# Pairing with the edge strand of a thioesterase-like protein

An exposed β-strand poses a problem of two chemistries: its backbone needs precisely aligned hydrogen-bond partners, while its side chains mix greasy and charged surfaces. On this target, a thioesterase-like protein from Alphaproteobacteria, such a strand runs beside a partly hydrophobic helix. All structures and binding outcomes here are computed, and none is measured in an assay.

Target sequence: MFTEAPLDCGRATVLPEWVDYNGHMNVGYYVLAIDQALDRSFDRFDCGKSYVERTNRSFFVLETHVRYLREVTVGAPLAFSFQLIGHDAKRLHYFIEMRHAEEGFLSATSEQIALHVDLGTRRTEVMPDHLQALFADMAAAHAALPAPEGLGRVMGLGRKS

Starting minibinder: GRILLSISKDKTIEEIYEELKEYFGVDDDEEVEEVIKEKYPFFEEALDFYEDENGEKFFSFYFYDMPIGDKKLIEAFVEIGKFIR

Predicted complex (target, then binder):
Amino acid sequence: MFTEAPLDCGRATVLPEWVDYNGHMNVGYYVLAIDQALDRSFDRFDCGKSYVERTNRSFFVLETHVRYLREVTVGAPLAFSFQLIGHDAKRLHYFIEMRHAEEGFLSATSEQIALHVDLGTRRTEVMPDHLQALFADMAAAHAALPAPEGLGRVMGLGRKS
Amino acid sequence: GRILLSISKDKTIEEIYEELKEYFGVDDDEEVEEVIKEKYPFFEEALDFYEDENGEKFFSFYFYDMPIGDKKLIEAFVEIGKFIR
């Protein structure tokens, strides 16, 4: 199940409320659509909503790097994929791609680092053994994939601290 | 948490600030940032820039502990997103 490489994170359709007056999808809704695909994947990994309710632990995104590459319009069918790049006892590093499902072009990417957190103490915490094993297997299966374009770019600032 | 949102290659940082000043009805860039932080108090810094080694520009946002898909956080990205594409 999690040895599919990359993982299929399902489909969506660009909604009328996601587009501006020019019919182009708003950047904020790119973030939302990708997060909804991620939520579906985390549910499959047993680290989504039921995991939160059962354990009071969750994954918080430390850093997200979203690239808008090519616009989509209302009614566009979207396909999402997930590639696990790396993991340790507390963290996940993964790359999500959003494509136009029929035309095949890459519309947006999101590279994320997430951290396992105890919601009660608000402190980081080692993942339970079954999740560490799951992500180890996934990482092994995904290692055969080529590195996604733009992965892990070093960025410099004119004005960033 | 931190998020970097890519900026349209057709826009300059100066143009984005001019549009935001007009939108919020303020006179300078610092006032834009103050209005955003007042409206969305979960931002540590409302607007910042990041340029990668290839010259691609991003708006960078730092926000206090909240899920990336939080409704209020997405609302902020939608509002500001009107001006960065």
């Amino acid at each position: 199940m999690f040895t599919e490489a990359p993982l299929d994170c399902g489909r969506a359709t660009v909604l009328p409320e996601w587009v501006d007056y020019n019919g182009h999808m708003n950047v904020g809704y790119y973030v939302l659509a990708i997060d909804q695909a991620l939520d579906r994947s985390f549910d499959r990994f047993d680290c989504g909503k039921s995991y939160v309710e059962r354990t009071n632990r969750s994954f918080f995104v430390l850093e997200t790097h979203v690239r808008y590459l090519r616009e989509v319009t209302v009614g566009a069918p979207l396909a999402f994929s997930f590639q696990l790049i790396g993991h340790d006892a507390k963290r996940l590093h993964y790359f999500i791609e959003m494509r136009h499902a029929e035309e095949g072009f890459l519309s947006a990417t999101s590279e994320q680092i997430a951290l396992h957190v105890d919601l009660g103490t608000r402190r980081t915490e080692v993942m339970p053994d079954h999740l560490q094993a799951l992500f180890a297997d996934m990482a092994a299966a995904h290692a055969a994939l080529p590195a996604p374009e733009g992965l892990g770019r070093v960025m410099g600032l004119g004005r960033k601290s | 948490g931190r998020i970097l949102l890519s900026i349209s290659k057709d826009k300059t940082i100066e143009e984005i600030y001019e549009e935001l000043k007009e939108y919020f009805g303020v006179d300078d860039d610092e006032e834009v940032e103050e209005v955003i932080k007042e409206k969305y108090p979960f931002f540590e810094e409302a607007l910042d820039f990041y340029e990668d080694e290839n010259g691609e520009k991003f708006f960078s946002f730092y926000f206090y502990d909240m899920p990336i898909g939080d409704k209020k956080l997405i609302e902020a990205f939608v509002e500001i997103g009107k001006f960065i594409r």

The binder's first strand pairs with target L62, T64 and V66, and its third helix lies against target G28 to L32. Swaps always refer to the binder, and each mutant is made from and compared with the current lead, initially the starting design.

## The tail and the outer strands

The first mutant combines E51→S, G69→Y and R85→H. E51 and G69 only graze the target, while R85 hydrogen-bonds to target M25, touches V27 and Y68, and pairs with E71. The set is predicted to be damaging. H85 keeps only the packing, and Y69 meets target D35 as binder I68 leaves it. The lost polar anchors may be responsible.

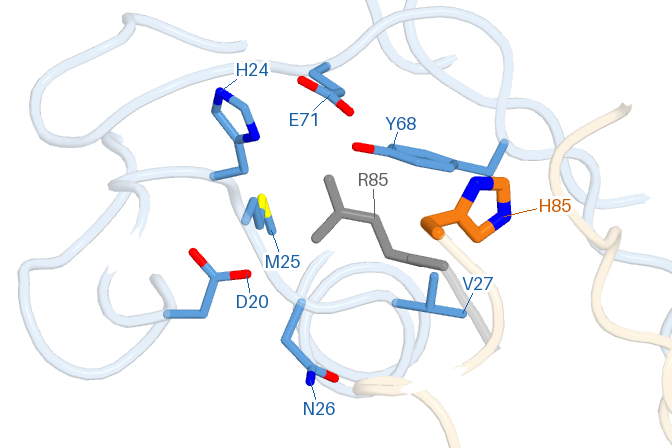
R85→H near target M25, V27, Y68 and E71, with the old side chain gray, the new one orange and target residues blue. Each close-up shows one of several predicted models, with close polar atoms joined by dashes; the description keeps to bonds found in a majority of the models.

Y50→I, E51→P and F58→Y follow. Y50 rests on target M155, E51 brushes L157, and F58 covers H65, R67 and M155. This mutant is also predicted to be damaging. Y58 hydrogen-bonds to target H65, but none of the three touches M155, and proline may disturb the binder's strand.

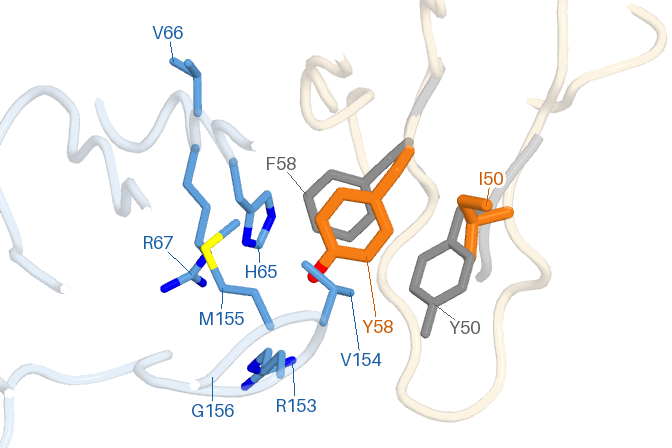
F58→Y and Y50→I near target H65, R67 and M155.

Y50→F alters the same M155 contact, alongside G81→T at a glancing contact with target N26 and V27. The pair is predicted to be severely damaging. F50 makes no lasting contact, and binder I84 leaves target V27, perhaps because threonine crowds the helix.

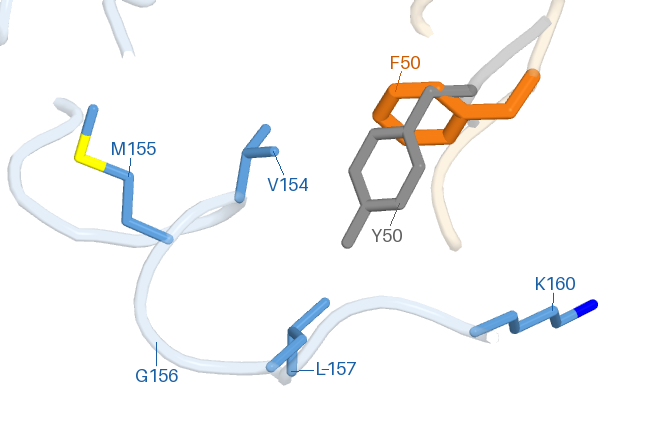
Y50→F near target V154, M155 and G156.

## The paired strand

L4→F changes a strand residue lying against target H65 and M155, while F77→L changes a helix residue on V31. Together they are predicted to be advantageous, and both enter the current lead. F4 spans target E63 and H65 with its backbone bonds intact, and L77 still meets V31. A flat ring plausibly covers the strand better, though neither swap is tested alone.

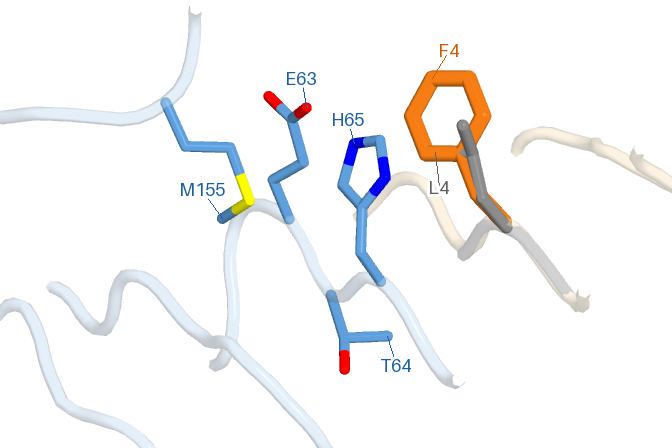
L4→F near target E63, T64 and H65.

In this lead, L5 touches target V66 and Y68, and R85 touches V27 and Y68. Combining L5→H with R85→N is predicted to be damaging. H5 adds a hydrogen bond to target Y68, but binder S6 loses its own, and binder E56 parts from target R67. A polar ring may fit poorly beside V66.

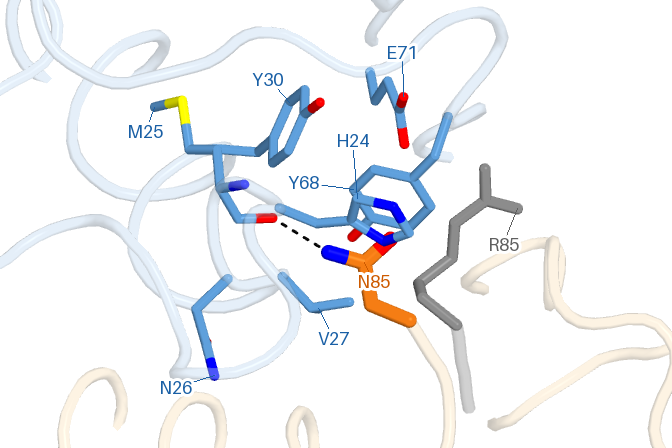
R85→N near target M25, V27 and Y68.

F4→L and L5→V shrink the residues covering target E63 and H65, and V66 and Y68, respectively. The change is predicted to be damaging. L4 gives up E63 and V5 shifts to target V27, suggesting that backbone pairing needs support from side chains with enough reach.

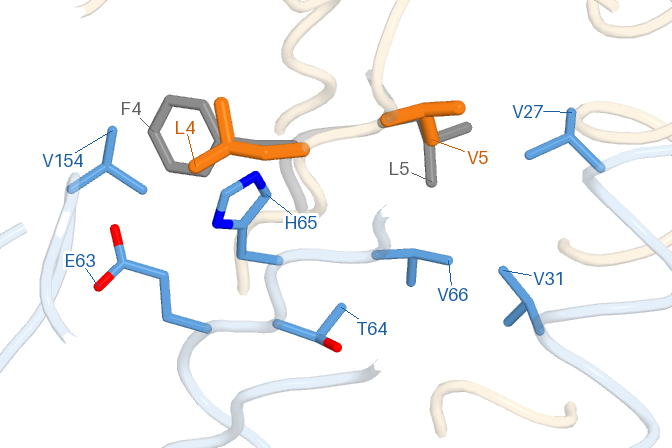
F4→L and L5→V near target V27, E63, H65 and V66.

## The loop and its neighbours

D65→V removes the charge paired with target R122, and L77→A trims the side chain on V31. This mutant is predicted to be severely damaging, and no reliable bound arrangement emerges. Losing either the salt bridge or the hydrophobic cover could contribute.

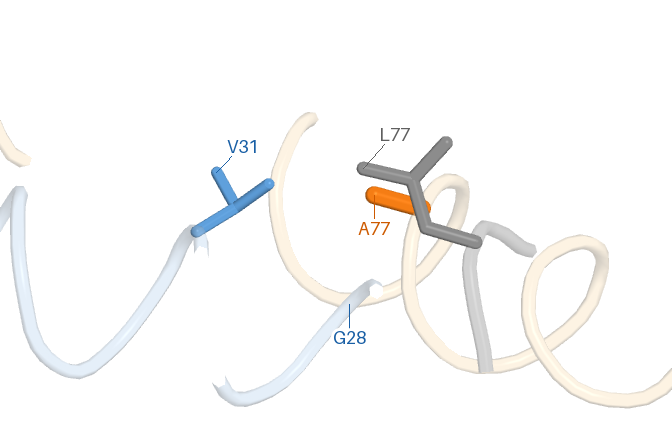
L77→A near target G28 and V31.

Next come N54→F, F58→Y and I68→L. N54 has no settled partner, F58 now only skims target R67, and I68 touches V31, D35 and T64. The combination is predicted to be advantageous, so all three are carried forward. F54 lies against target R153, which also pairs with binder D52; Y58 meets H65; and L68 keeps V31 and T64 while leaving D35. Less hydrocarbon against a carboxylate may help, but the swaps cannot be credited separately.

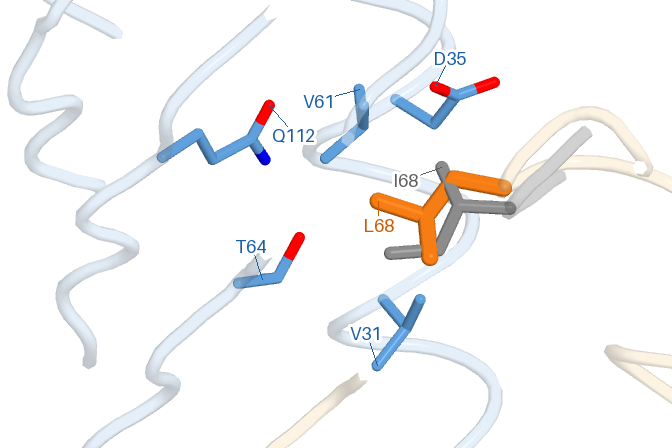
I68→L near target V31, D35 and T64.

I3→Y, Y58→S and R85→A alter contacts with target V31, T64 and V66, with H65, and with H24, V27 and E71, respectively. The result is predicted to be strongly damaging. Y3 keeps the same partners, but S58 loses H65 and A85 retains only V27. Lost ring packing and polar bonds offer a likely explanation.

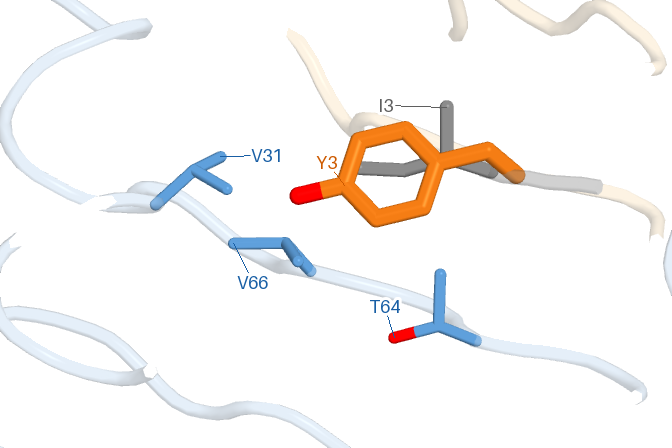
I3→Y near target V31, T64 and V66.

S6 hydrogen-bonds to the backbone of target V66 and Y68, and the backbone of G69 bonds to D35. S6→E with G69→Y is predicted to be severely damaging. E6 gains a salt bridge to target R67, yet Y69 loses the D35 bond and binder I3 leaves V31 and V66. The loop may need glycine's flexibility.

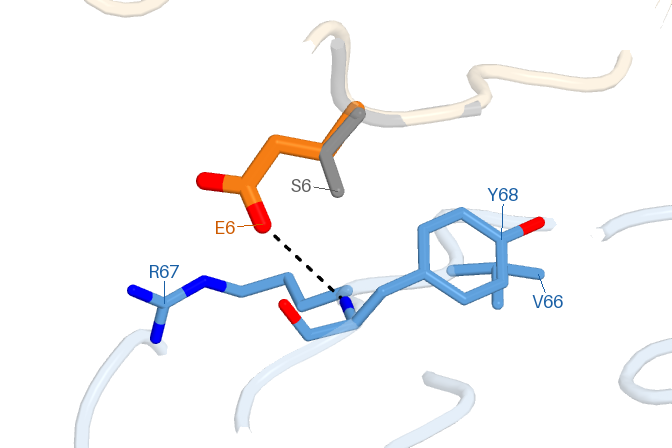
S6→E near target V66, R67 and Y68.

G1→E, Y58→A and L68→E replace a faint contact with target V61 and L62, the ring on H65, and the leucine on V31 and T64. They are predicted to be heavily damaging, leaving the binder without a trustworthy placement. A carboxylate at position 68 would probably suit neither V31 nor nearby D35.

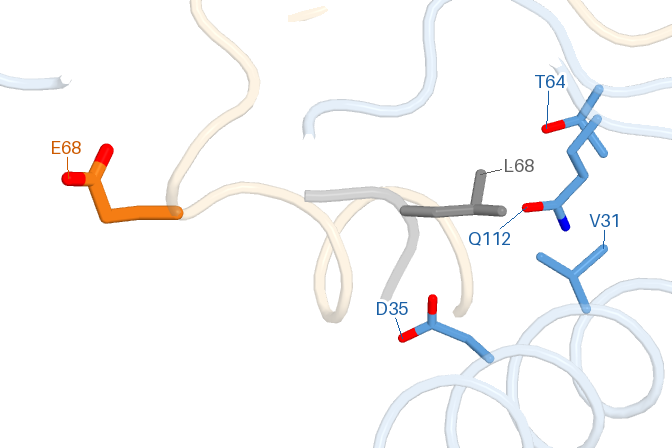
L68→E near target V31, D35 and T64, with the mutant laid onto the lead's pose.

## The margins of the sheet

S6→Q, Y50→E and F54→N change residues touching the target's V66 and Y68 backbone, V154, and R153, respectively. This trio is predicted to be tolerated, ranking about level, and the current lead stays. Q6 preserves the hydrogen bonds and adds packing, N54 still meets R153, and E50 loses V154. These positions may be permissive, or gains may offset losses.

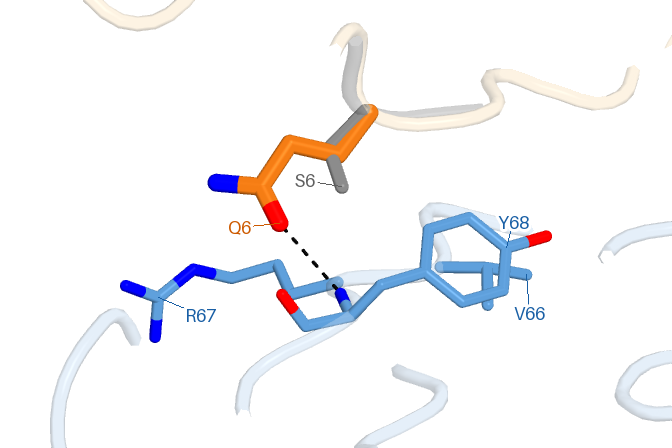
S6→Q near target V66, R67 and Y68.

D65→Y and L68→W put large rings in place of the partner of target R122 and the leucine on V31 and T64. The pair is predicted to be strongly damaging. Y65 reaches target F60 and L62, and W68 adds D35 and V61, but the salt bridge and binder G69's hydrogen bond disappear. The extra bulk probably displaces the loop.

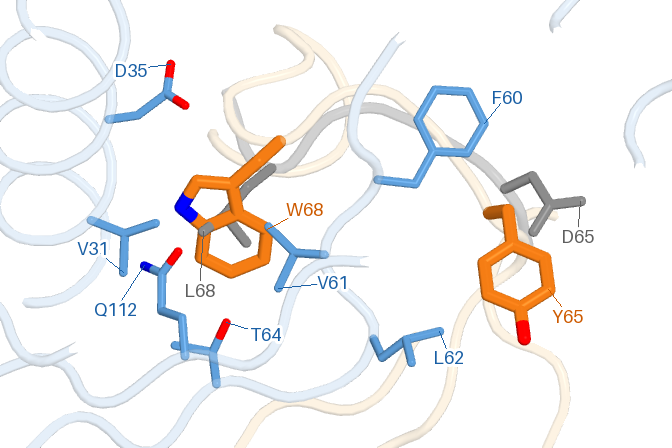
L68→W and D65→Y near target V31, D35, F60 and L62.

L5→P, F54→M and L77→F alter contacts with target V66 and Y68, with R153, and with V31. Their joint effect is predicted to be severely damaging. M54 keeps R153, but P5 loses V66 and F77 merely grazes V31. Proline, lacking an amide hydrogen, likely strains the first strand.

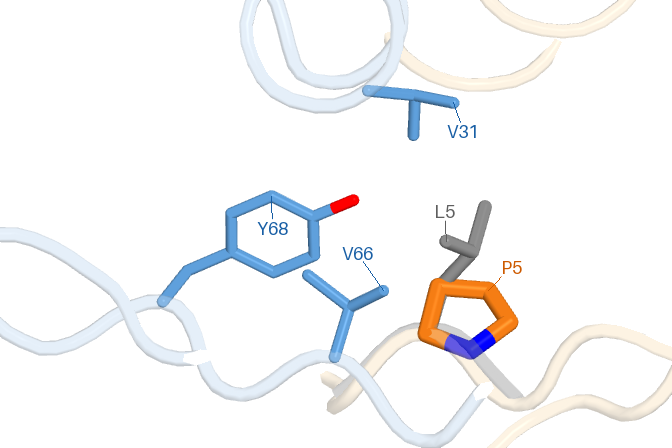
L5→P near target V31, V66 and Y68.

## The first strand and the third helix

R2→K, at a residue backbone-bonded to target L62 and T64, accompanies F4→L and L5→V. F4 now covers target E63, H65 and V154, and L5 covers V66 and Y68. The mutant is predicted to be strongly damaging. Backbone pairing survives, but L4 loses E63, and both V5 and binder I3 miss V66, again suggesting insufficient side-chain cover.

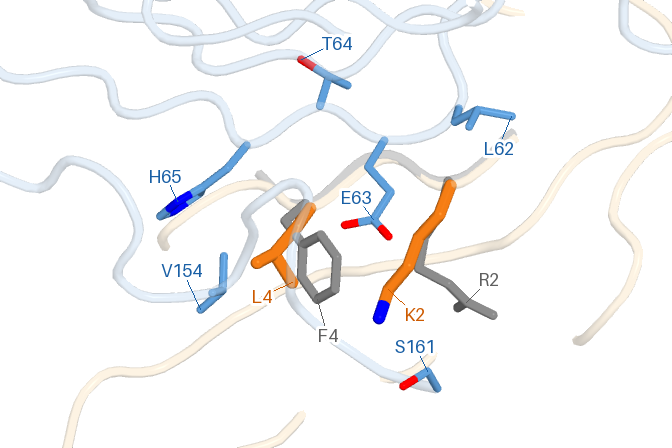
F4→L and R2→K near target L62, E63, T64 and H65.

S6→L, D65→E and I74→S replace residues touching target V66 and Y68, R122, and the Y29, V31 and L32 patch, respectively. They are predicted to be severely damaging. L6 loses the Y68 bond, S74 loses Y29, and E65 moves to target F60 as the loop makes new contacts. Keeping the negative charge apparently does not guarantee the salt bridge.

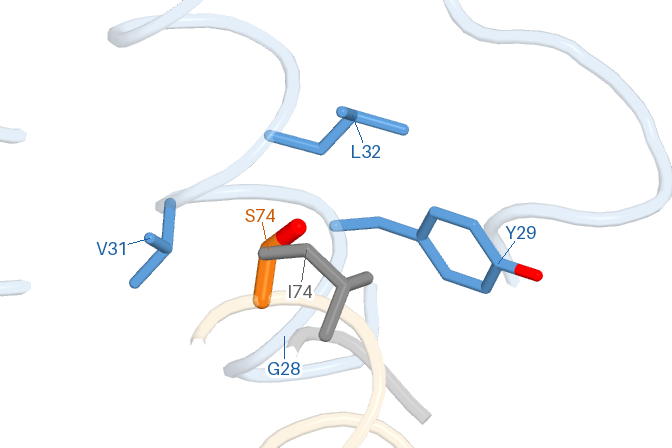
I74→S near target Y29, V31 and L32.

F4→T, L68→K and V78→Y change the ring over target E63, H65 and V154, the leucine on V31 and T64, and the valine against N26, G28 and Y29. This set is predicted to be heavily damaging. K68 forms salt bridges with target D35 and D39, but T4 covers only H65, Y78 loses G28, and binder I3 loses its packing. The new charge pairs seem unable to repay those losses.

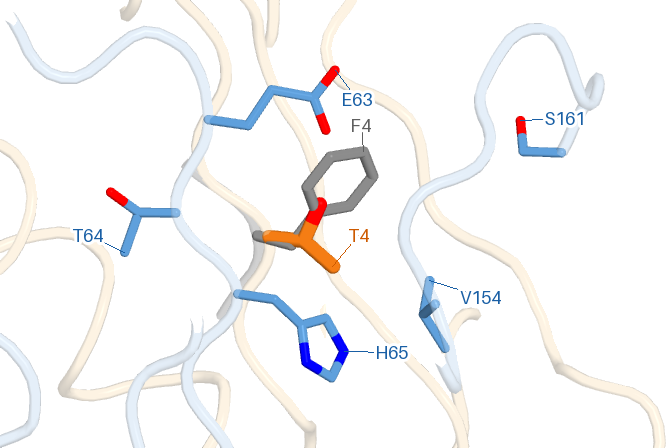
F4→T near target E63, H65 and V154.

I3→L and F4→N alter the residues against target V31, T64 and V66, and against E63, H65 and V154; G81→I enlarges one that skims N26 and V27. The mutant is predicted to be strongly damaging. I81 meets V27, but L3 keeps only T64 and N4 loses E63 and V154. Isoleucine's branching may fit position 3 better than leucine's.

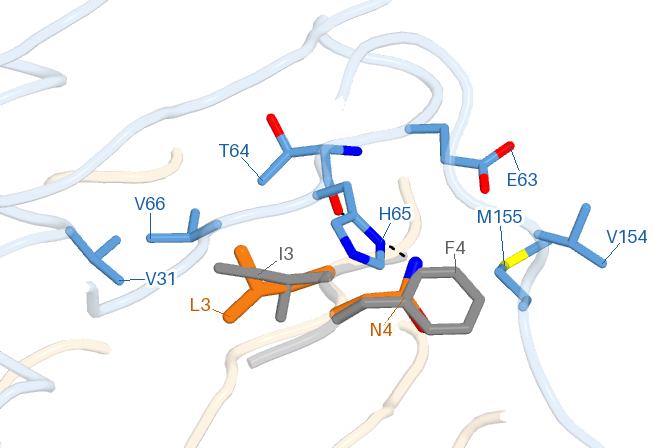
F4→N and I3→L near target V31, E63, T64 and H65.

## What the site asks of a binder

The best design carries L4→F, N54→F, F58→Y, I68→L and F77→L. It is predicted to improve on the start, with a confidently modelled interface.

Final sequence: GRIFLSISKDKTIEEIYEELKEYFGVDDDEEVEEVIKEKYPFFEEALDFYEDEFGEKYFSFYFYDMPLGDKKLIEALVEIGKFIR

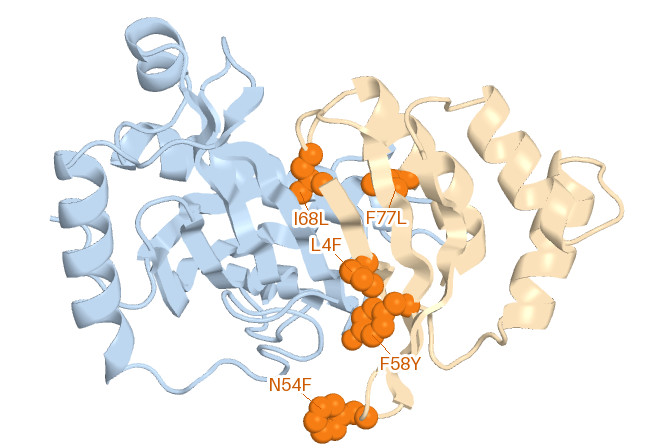
The whole final complex, with the target pale blue, the binder pale orange and side chains that differ from the start as orange spheres.

Although the swaps come in groups, the predictions favor a consistent pattern. Binder positions 2, 4 and 6 pair with the target's L62 to V66 backbone. Aromatic rings at 4 and 58 cover target H65, while aliphatic I3, L5, L68, I74, L77 and V78 meet the hydrophobic surface around target V31 and V66. Binder D65 and R85 supply charged partners for target R122 and E71, and the side chains at 6, 50 and 54 appear more negotiable.

The predictions disfavor proline in the strands, smaller residues at 4 or 5, charge or a bulky ring at 68, and replacing the glycines at 69 and 81. They also disfavor gaining a salt bridge at the cost of the central hydrophobic packing.